# Side-chain changes in a minibinder against a bacterial carbonic anhydrase

The starting design is a 77-residue minibinder that lays its first two helices against a bacterial carbonic anhydrase.

Target: MALRCDACLLTCEDFRLHARPDGRNIVGEFVRSLGVDCDVLTRAGAAQDLVRPRLGFDEAILRDMEVSVLWHGVKTIIILNHEDCGAYAHFGFASREIELEKHFADLAAAREVVKRCFAEVNVLLYFAELEQGTTDRYVVRAVNLSP

Starting binder: GLSRREQIREISVEALGALLRAGGVSEEELEDFVRRLFEDLGFKPPSDEDRDEMIREIVRDAIREYEEEQRRRRRRQ

This is the structural model for those sequences.
Amino acid sequence: MALRCDACLLTCEDFRLHARPDGRNIVGEFVRSLGVDCDVLTRAGAAQDLVRPRLGFDEAILRDMEVSVLWHGVKTIIILNHEDCGAYAHFGFASREIELEKHFADLAAAREVVKRCFAEVNVLLYFAELEQGTTDRYVVRAVNLSP
Amino acid sequence: GLSRREQIREISVEALGALLRAGGVSEEELEDFVRRLFEDLGFKPPSDEDRDEMIREIVRDAIREYEEEQRRRRRRQ
């Protein structure tokens, strides 16, 4: 009959977030911690193409989310951006604070885009921050943005 | 470089572009989005009056940029 799934995650393809040879898998651990079945979408920059679409990439993301929502019955979409994202490097951020503000604004805007495409879906926002003094160790935290 | 105020302004205008492209968003909803964004980013203009004026300017600029973008895209197509 129909497959059912609780959530769909949109995040970045950056290798530091996923299965690594040393056994780390930050996104995999995060998804496991949700305690539900989760579709996973990866796009370089995660939320960015929903905010500043390139070559129709927003439509591709939204089409995949549509499969999750309509075909798998997903009721929750999760968007996870990360610090030091290659797809954001071209902005040339003057400081870490400005970089994080850009990501948070993009997450908030992407949430609104998703909510307008799928009215019945709840959207959760997360951000993976680099641990101080590292280039490849992340801590995932919820982003408290007013709905 | 740009001041924090100028950075927040640019970030906000760009984010509103996404909402405008998605469609069905009133000016009031755009203003509410920016107000919430300021709160979420911890950006506190000197007064409520300055905040509201800045938000209205951001919304006007975002709408202007969106309309210009749409005209440019129609010419290329």
């Amino acid at each position: 009959m129909a497959l059912r799934c609780d959530a769909c995650l949109l995040t970045c393809e950056d290798f530091r977030l996923h299965a690594r040879p040393d056994g780390r898998n930050i996104v995999g651990e995060f998804v496991r911690s949700l305690g539900v079945d989760c579709d996973v979408l990866t796009r370089a920059g995660a939320a960015q193409d929903l905010v500043r679409p390139r070559l129709g990439f927003d439509e591709a993301i939204l089409r995949d989310m549509e499969v999750s929502v309509l075909w798998h019955g997903v009721k929750t979409i999760i968007i996870l951006n990360h610090e030091d994202c290659g797809a954001y490097a071209h902005f040339g951020f003057a400081s870490r604070e400005i970089e994080l503000e850009k990501h948070f604004a993009d997450l908030a805007a992407a949430r609104e885009v998703v909510k307008r495409c799928f009215a019945e879906v709840n959207v959760l926002l997360y951000f993976a921050e680099l641990e101080q003094g590292t280039t490849d160790r992340y801590v995932v935290r919820a982003v408290n943005l007013s709905p | 470089g740009l001041s924090r105020r100028e950075q927040i302004r640019e970030i906000s205008v760009e984010a509103l572009g996404a909402l405008l492209r998605a469609g069905g968003v009133s000016e009031e909803e755009l203003e509410d989005f920016v107000r919430r964004l300021f709160e979420d980013l911890g950006f506190k203009p000197p007064s409520d009056e300055d905040r509201d004026e800045m938000i209205r300017e951001i919304v006007r600029d975002a709408i202007r940029e969106y309309e210009e973008e749409q005209r440019r895209r129609r010419r290329r197509q």

The binder's first helix runs from target Glu97 and Ile98, past Lys102, to Val51, Arg52 and Val113. Its second helix covers target Ala105, Ala108 and Ala109 and reaches the end of the target chain at Ser146 and Pro147. All structures and binding outcomes here are computed rather than measured. Each variant alters the binder in the best design so far and is compared with that design.

## Isoleucine 11 to valine, leucine 37 to glutamine

Binder Ile11 rests against target Glu101 and Lys102, and Leu37 against target Ala105. With both changes, predicted binding falls sharply. Val11 now meets Ala105, Gln37 only grazes it, and binder Leu19 loses target Ala109. Both changes remove nonpolar surface, so either could be responsible.

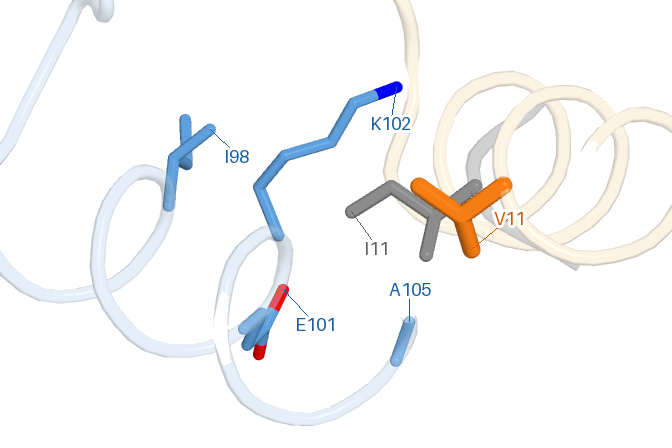
Isoleucine 11 to valine near target Ile98, Glu101, Lys102 and Ala105, with the old side chain gray, the new one orange and target residues blue. Dashes in these pictures mark polar contacts in a single prediction; some don't hold up in repeat predictions, and the text doesn't count them.

## Glutamate 14 to proline, leucine 41 to methionine

Binder Glu14 forms salt bridges with target Arg52 and Lys102, while Leu41 touches target Glu101 and Phe104. Introducing proline and methionine leaves predicted affinity about the same, and neither is kept. Pro14 still lies against Arg52, and Met41 against Glu101. The lost salt bridges may be dispensable, unless methionine compensates.

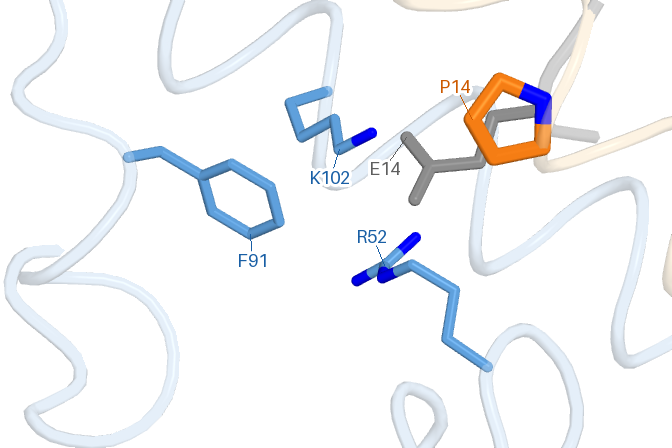
Glutamate 14 to proline near target Arg52, Phe91 and Lys102.

## Glutamate 39 to arginine

Binder Glu39 only brushes target Ser146. Placing arginine here improves the modelled grip, and the change is carried forward. Arg39 makes equally little contact, so direct interactions do not explain the gain.

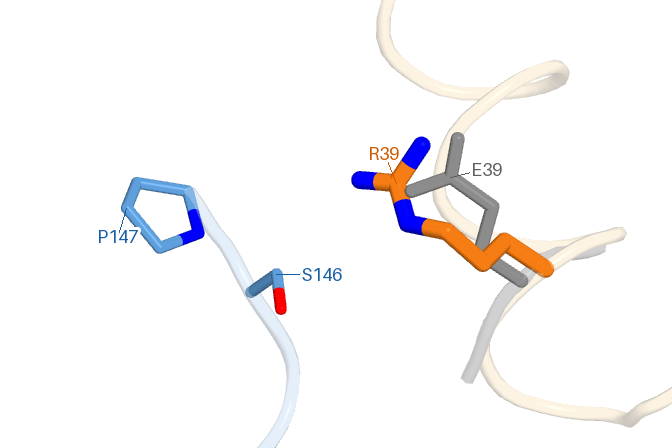
Glutamate 39 to arginine near target Ser146 and Pro147.

## Alanine 22 to aspartate, leucine 37 to phenylalanine

Binder Ala22 sits against target Val113, and Leu37 against target Ala105. With this pair, computed binding goes down. Asp22 adds a salt bridge to target Arg116, and Phe37 reaches target Phe104 as well as Ala105. The cost of placing a charge beside valine, or of fitting a bulky ring, may outweigh these additions.

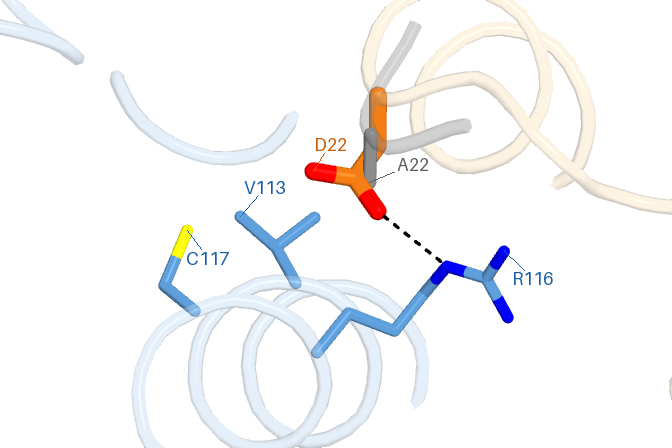
Alanine 22 to aspartate near target Val113, Arg116 and Cys117.

## Alanine 18 to serine

Binder Ala18 lies against target Val51. Introducing serine greatly lowers predicted affinity, and the binder can no longer be placed reliably. A hydroxyl is probably poorly accommodated against this nonpolar patch, and serine also favors a helix less than alanine does.

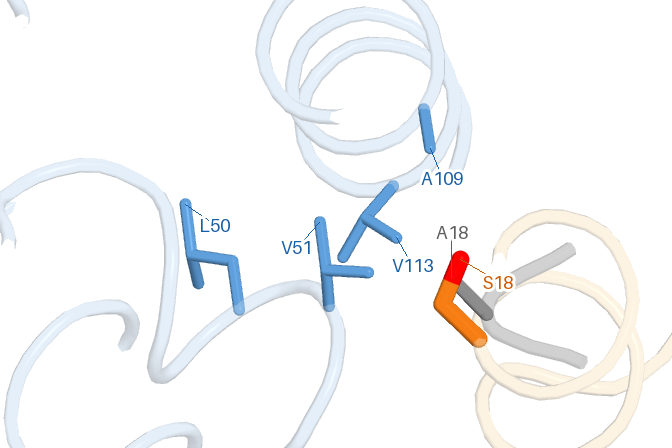
Alanine 18 to serine near target Leu50, Val51, Ala109 and Val113.

## Isoleucine 8 to methionine, methionine 54 to phenylalanine

Binder Ile8 grazes target Glu101, and Met54, in the third helix, has no consistent target contact. Together the changes tighten the predicted grip, and both are retained. Met8 remains marginal and Phe54 stays off the interface, leaving the improvement unexplained by contacts.

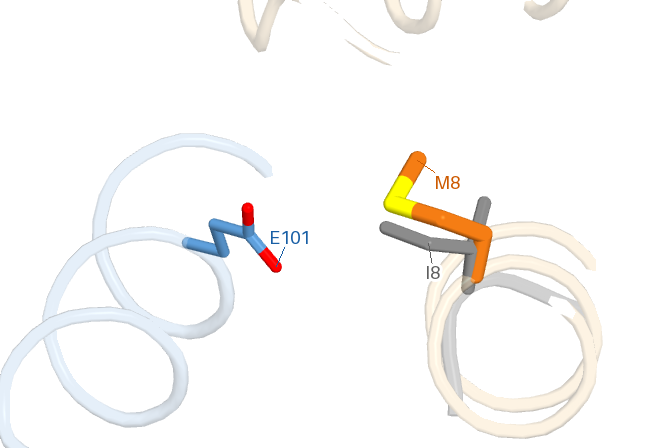
Isoleucine 8 to methionine near target Glu101.

## Leucine 37 to methionine

Binder Leu37 covers target Ala105. With methionine in its place, predicted binding weakens, although the same contact persists. Leucine's branched shape probably fits here better than a flexible chain, consistent with the earlier variants carrying glutamine or phenylalanine.

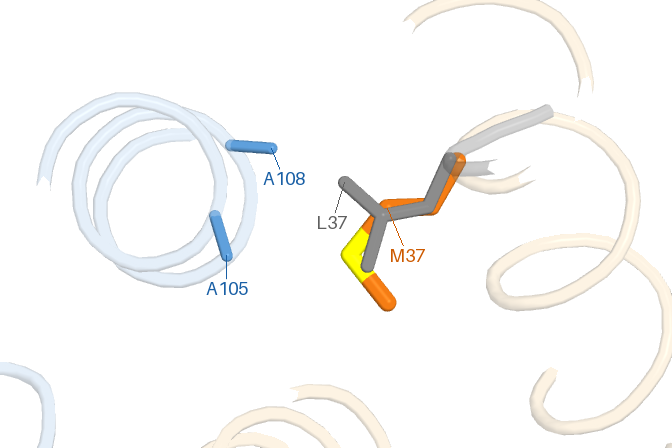
Leucine 37 to methionine near target Ala105 and Ala108.

## Glutamate 14 to asparagine, alanine 18 to aspartate, arginine 21 to phenylalanine

Binder Glu14 pairs with target Arg52 and Lys102, Ala18 touches target Val51, and Arg21 hydrogen-bonds to that valine's backbone. Introducing all three changes lowers expected affinity steeply.

Asn14 trades the salt bridges for hydrogen bonds, Asp18 meets the Val51 backbone and target Pro53, and Phe21 has no lasting contact. Binder Ile11, Leu19 and Ala22 also lose contacts. Given the serine result, polarity at position 18 is a plausible cause, though it is not isolated here.

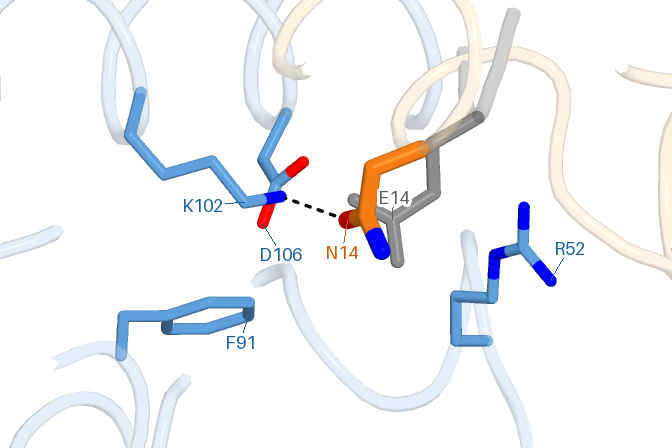
Glutamate 14 to asparagine near target Arg52, Phe91, Lys102 and Asp106.

## Phenylalanine 33 to arginine

Binder Phe33 spreads across target Ala108, Ala109 and Glu112. Substituting arginine loosens the modelled grip severely, and no dependable binding arrangement emerges. Although arginine could in principle pair with Glu112, the alanines probably need a nonpolar cover.

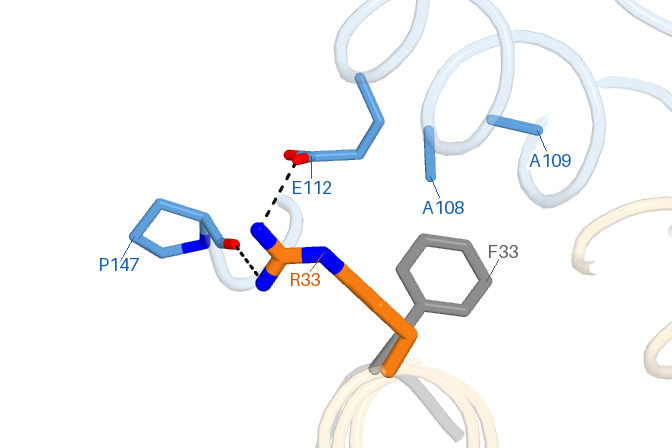
Phenylalanine 33 to arginine near target Ala108, Ala109, Glu112 and Pro147.

## Glutamate 14 to asparagine, alanine 15 to valine, phenylalanine 33 to methionine

Binder Glu14 bridges target Arg52 and Lys102, Ala15 skims target Ala105 and Ala109, and Phe33 covers target Ala108, Ala109 and Glu112. Predicted binding drops heavily with these changes, and the binder's position becomes uncertain. Crowding by valine or loss of the ring could contribute, but this variant cannot separate the causes.

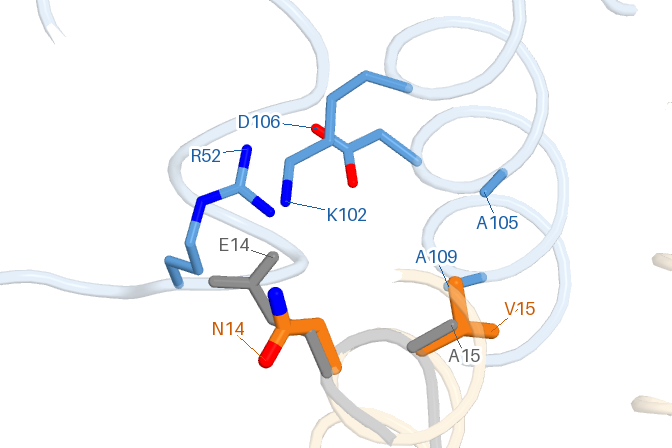
Glutamate 14 to asparagine and alanine 15 to valine, laid onto the earlier design's pose, near target Arg52, Lys102, Ala105, Asp106 and Ala109.

## Phenylalanine 33 to methionine

Here the ring over target Ala108, Ala109 and Glu112 is replaced alone. Introducing methionine greatly reduces computed affinity. Met33 misses Ala108, while binder Ile11 loses target Glu101 and Lys102, and Leu19 loses Ala109. Nonpolar character thus seems insufficient: the broad ring may also help seat the first helix. This change alone could account for the preceding result.

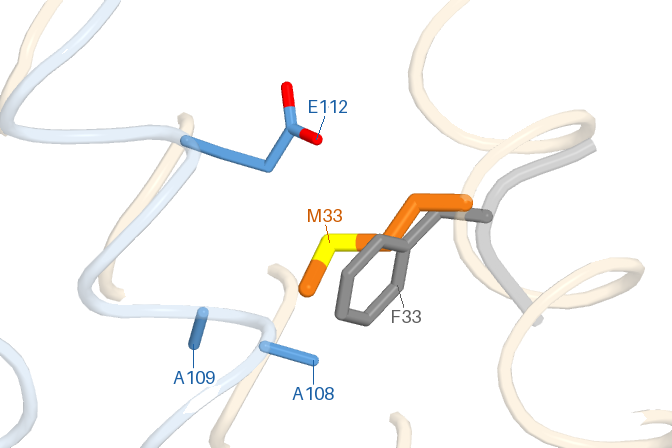
Phenylalanine 33 to methionine near target Ala108, Ala109 and Glu112.

## Serine 12 to asparagine, leucine 16 to alanine

Neither binder Ser12 nor Leu16 consistently touches the target. Adding both changes strengthens the predicted grip, and they are carried forward. The new residues also stay clear, but binder Leu41 gains target Ala105 and Phe43 gains target Glu101. This suggests an indirect adjustment in how the binder settles.

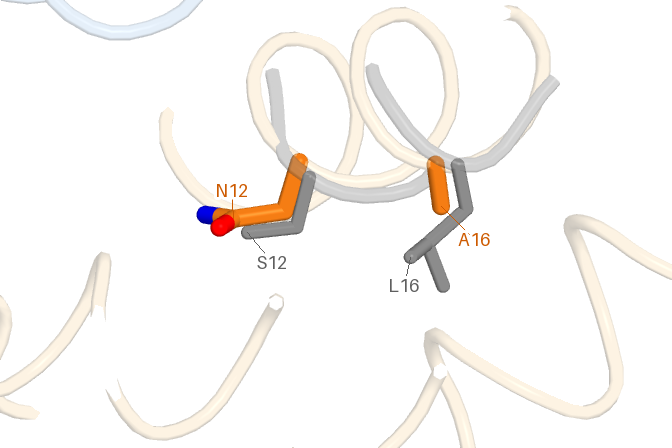
Serine 12 to asparagine and leucine 16 to alanine, with no target residue close enough to be drawn.

## Phenylalanine 33 to tyrosine, aspartate 40 to arginine

Binder Phe33 covers target Ala108, Ala109 and Glu112, while Asp40 touches target Leu145 and hydrogen-bonds to the side chain and backbone of target Ser146. With both replaced, expected binding falls sharply and no reliable placement is found. Tyrosine may bury a hydroxyl, and arginine is unlikely to reproduce aspartate's hydrogen bonds. Either might suffice.

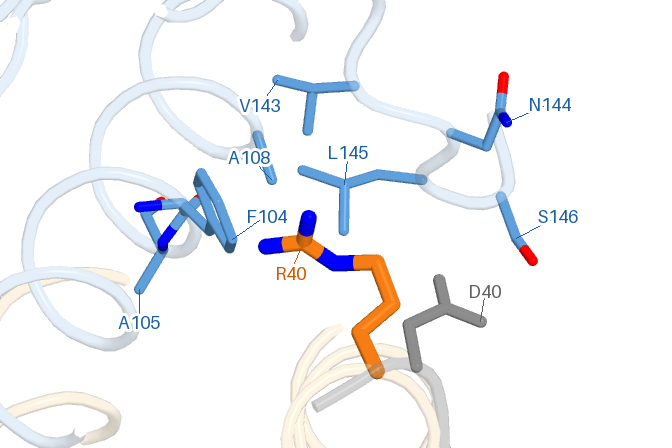
Aspartate 40 to arginine, laid onto the earlier design's pose, near target Phe104, Ala105, Ala108 and Val143 through Ser146.

## Isoleucine 11 to glutamine, leucine 41 to lysine, phenylalanine 43 to lysine

Binder Ile11 touches target Lys102, Leu41 meets target Phe104 and Ala105, and Phe43 lies against target Glu101. Introducing these polar residues cuts predicted affinity drastically and leaves the complex poorly defined. The combined loss of nonpolar packing is a likely cause, although no single change can be blamed.

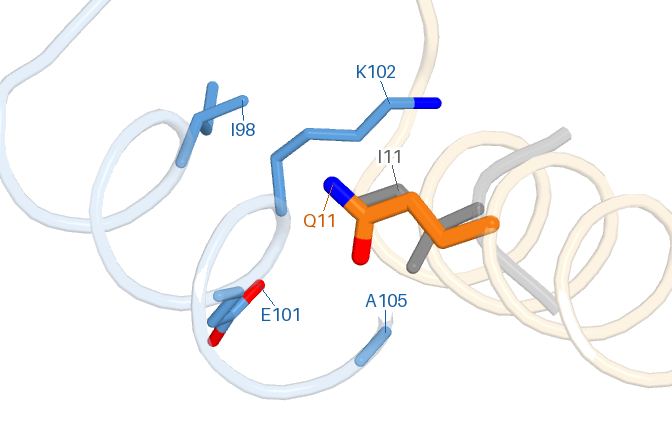
Isoleucine 11 to glutamine near target Ile98, Glu101, Lys102 and Ala105.

## Glutamate 14 to histidine, leucine 41 to serine, proline 45 to phenylalanine

Binder Glu14 pairs with target Arg52 and Lys102, Leu41 touches target Phe104 and Ala105, and Pro45 has no regular target contact. Together the changes improve the computed grip, and all are retained.

His14 lies against Arg52 and hydrogen-bonds to Lys102, Ser41 merely grazes target Glu101, and Phe45 stays away. Binder Arg4 gains target Ile98, and Gln7 gains target Phe93 and the Gly92 backbone. Meanwhile, binder Arg4 and Arg36 lose salt bridges to target Glu101 and Glu112, respectively, and Val25 leaves target Arg116. A reseating of the first helix may explain the gain, which belongs to the set as a whole.

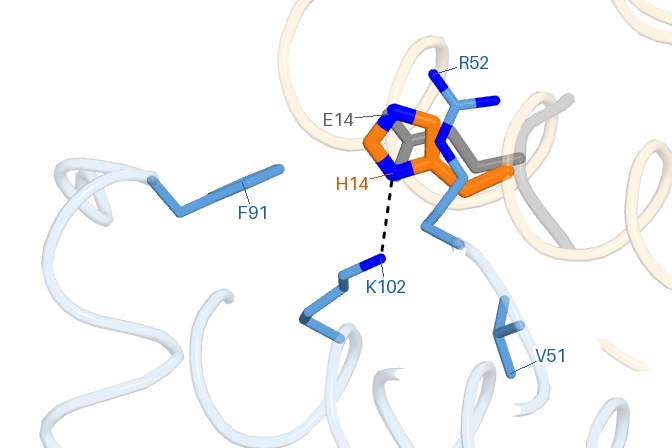
Glutamate 14 to histidine near target Val51, Arg52, Phe91 and Lys102.

## Alanine 22 to glutamate, leucine 37 to arginine

Binder Ala22 and Leu37 face target Val113 and Ala105, respectively. With both charged, predicted binding declines steeply and the binder has no trustworthy placement. Each change probably presses a charge against a nonpolar surface, though their effects cannot be separated.

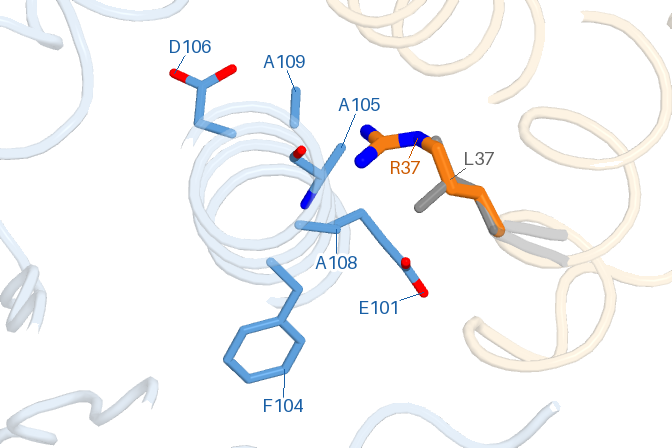
Leucine 37 to arginine, laid onto the earlier design's pose, near target Glu101, Phe104, Ala105, Asp106, Ala108 and Ala109.

## The final design and what the target favors

The best design overall combines Met8, Asn12, His14, Ala16, Arg39, Ser41, Phe45 and Phe54. It is predicted to bind far better than the start, with a confidently modelled interface.

Final binder: GLSRREQMREINVHAAGALLRAGGVSEEELEDFVRRLFRDSGFKFPSDEDRDEFIREIVRDAIREYEEEQRRRRRRQ

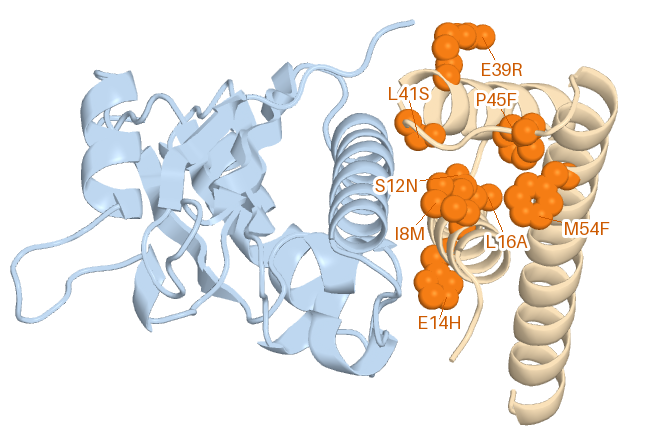
The final complex, with the target pale blue, the binder pale orange and side chains that differ from the start as orange spheres.

The predictions favor a closely fitted nonpolar center: binder Phe33 over target Ala108 and Ala109, Leu37 over target Ala105, and Ala18 against target Val51. Single changes support each choice. Binder Ile11 against target Glu101 and Lys102, Ala22 against target Val113, and Asp40 at target Ser146 also appear worth preserving, although they were only changed alongside other residues.

Around this center, the favored design has binder Arg4 pairing with target Glu97, Gln7 hydrogen-bonding to the backbone of the target's Phe91 loop, and His14 meeting target Arg52 and Lys102. Binder positions 14 and 41 tolerate some variety, and changes away from the interface can help. The predictions disfavor polar or charged groups in the center, and even methionine at positions 33 and 37. An added salt bridge is no assurance of better predicted binding.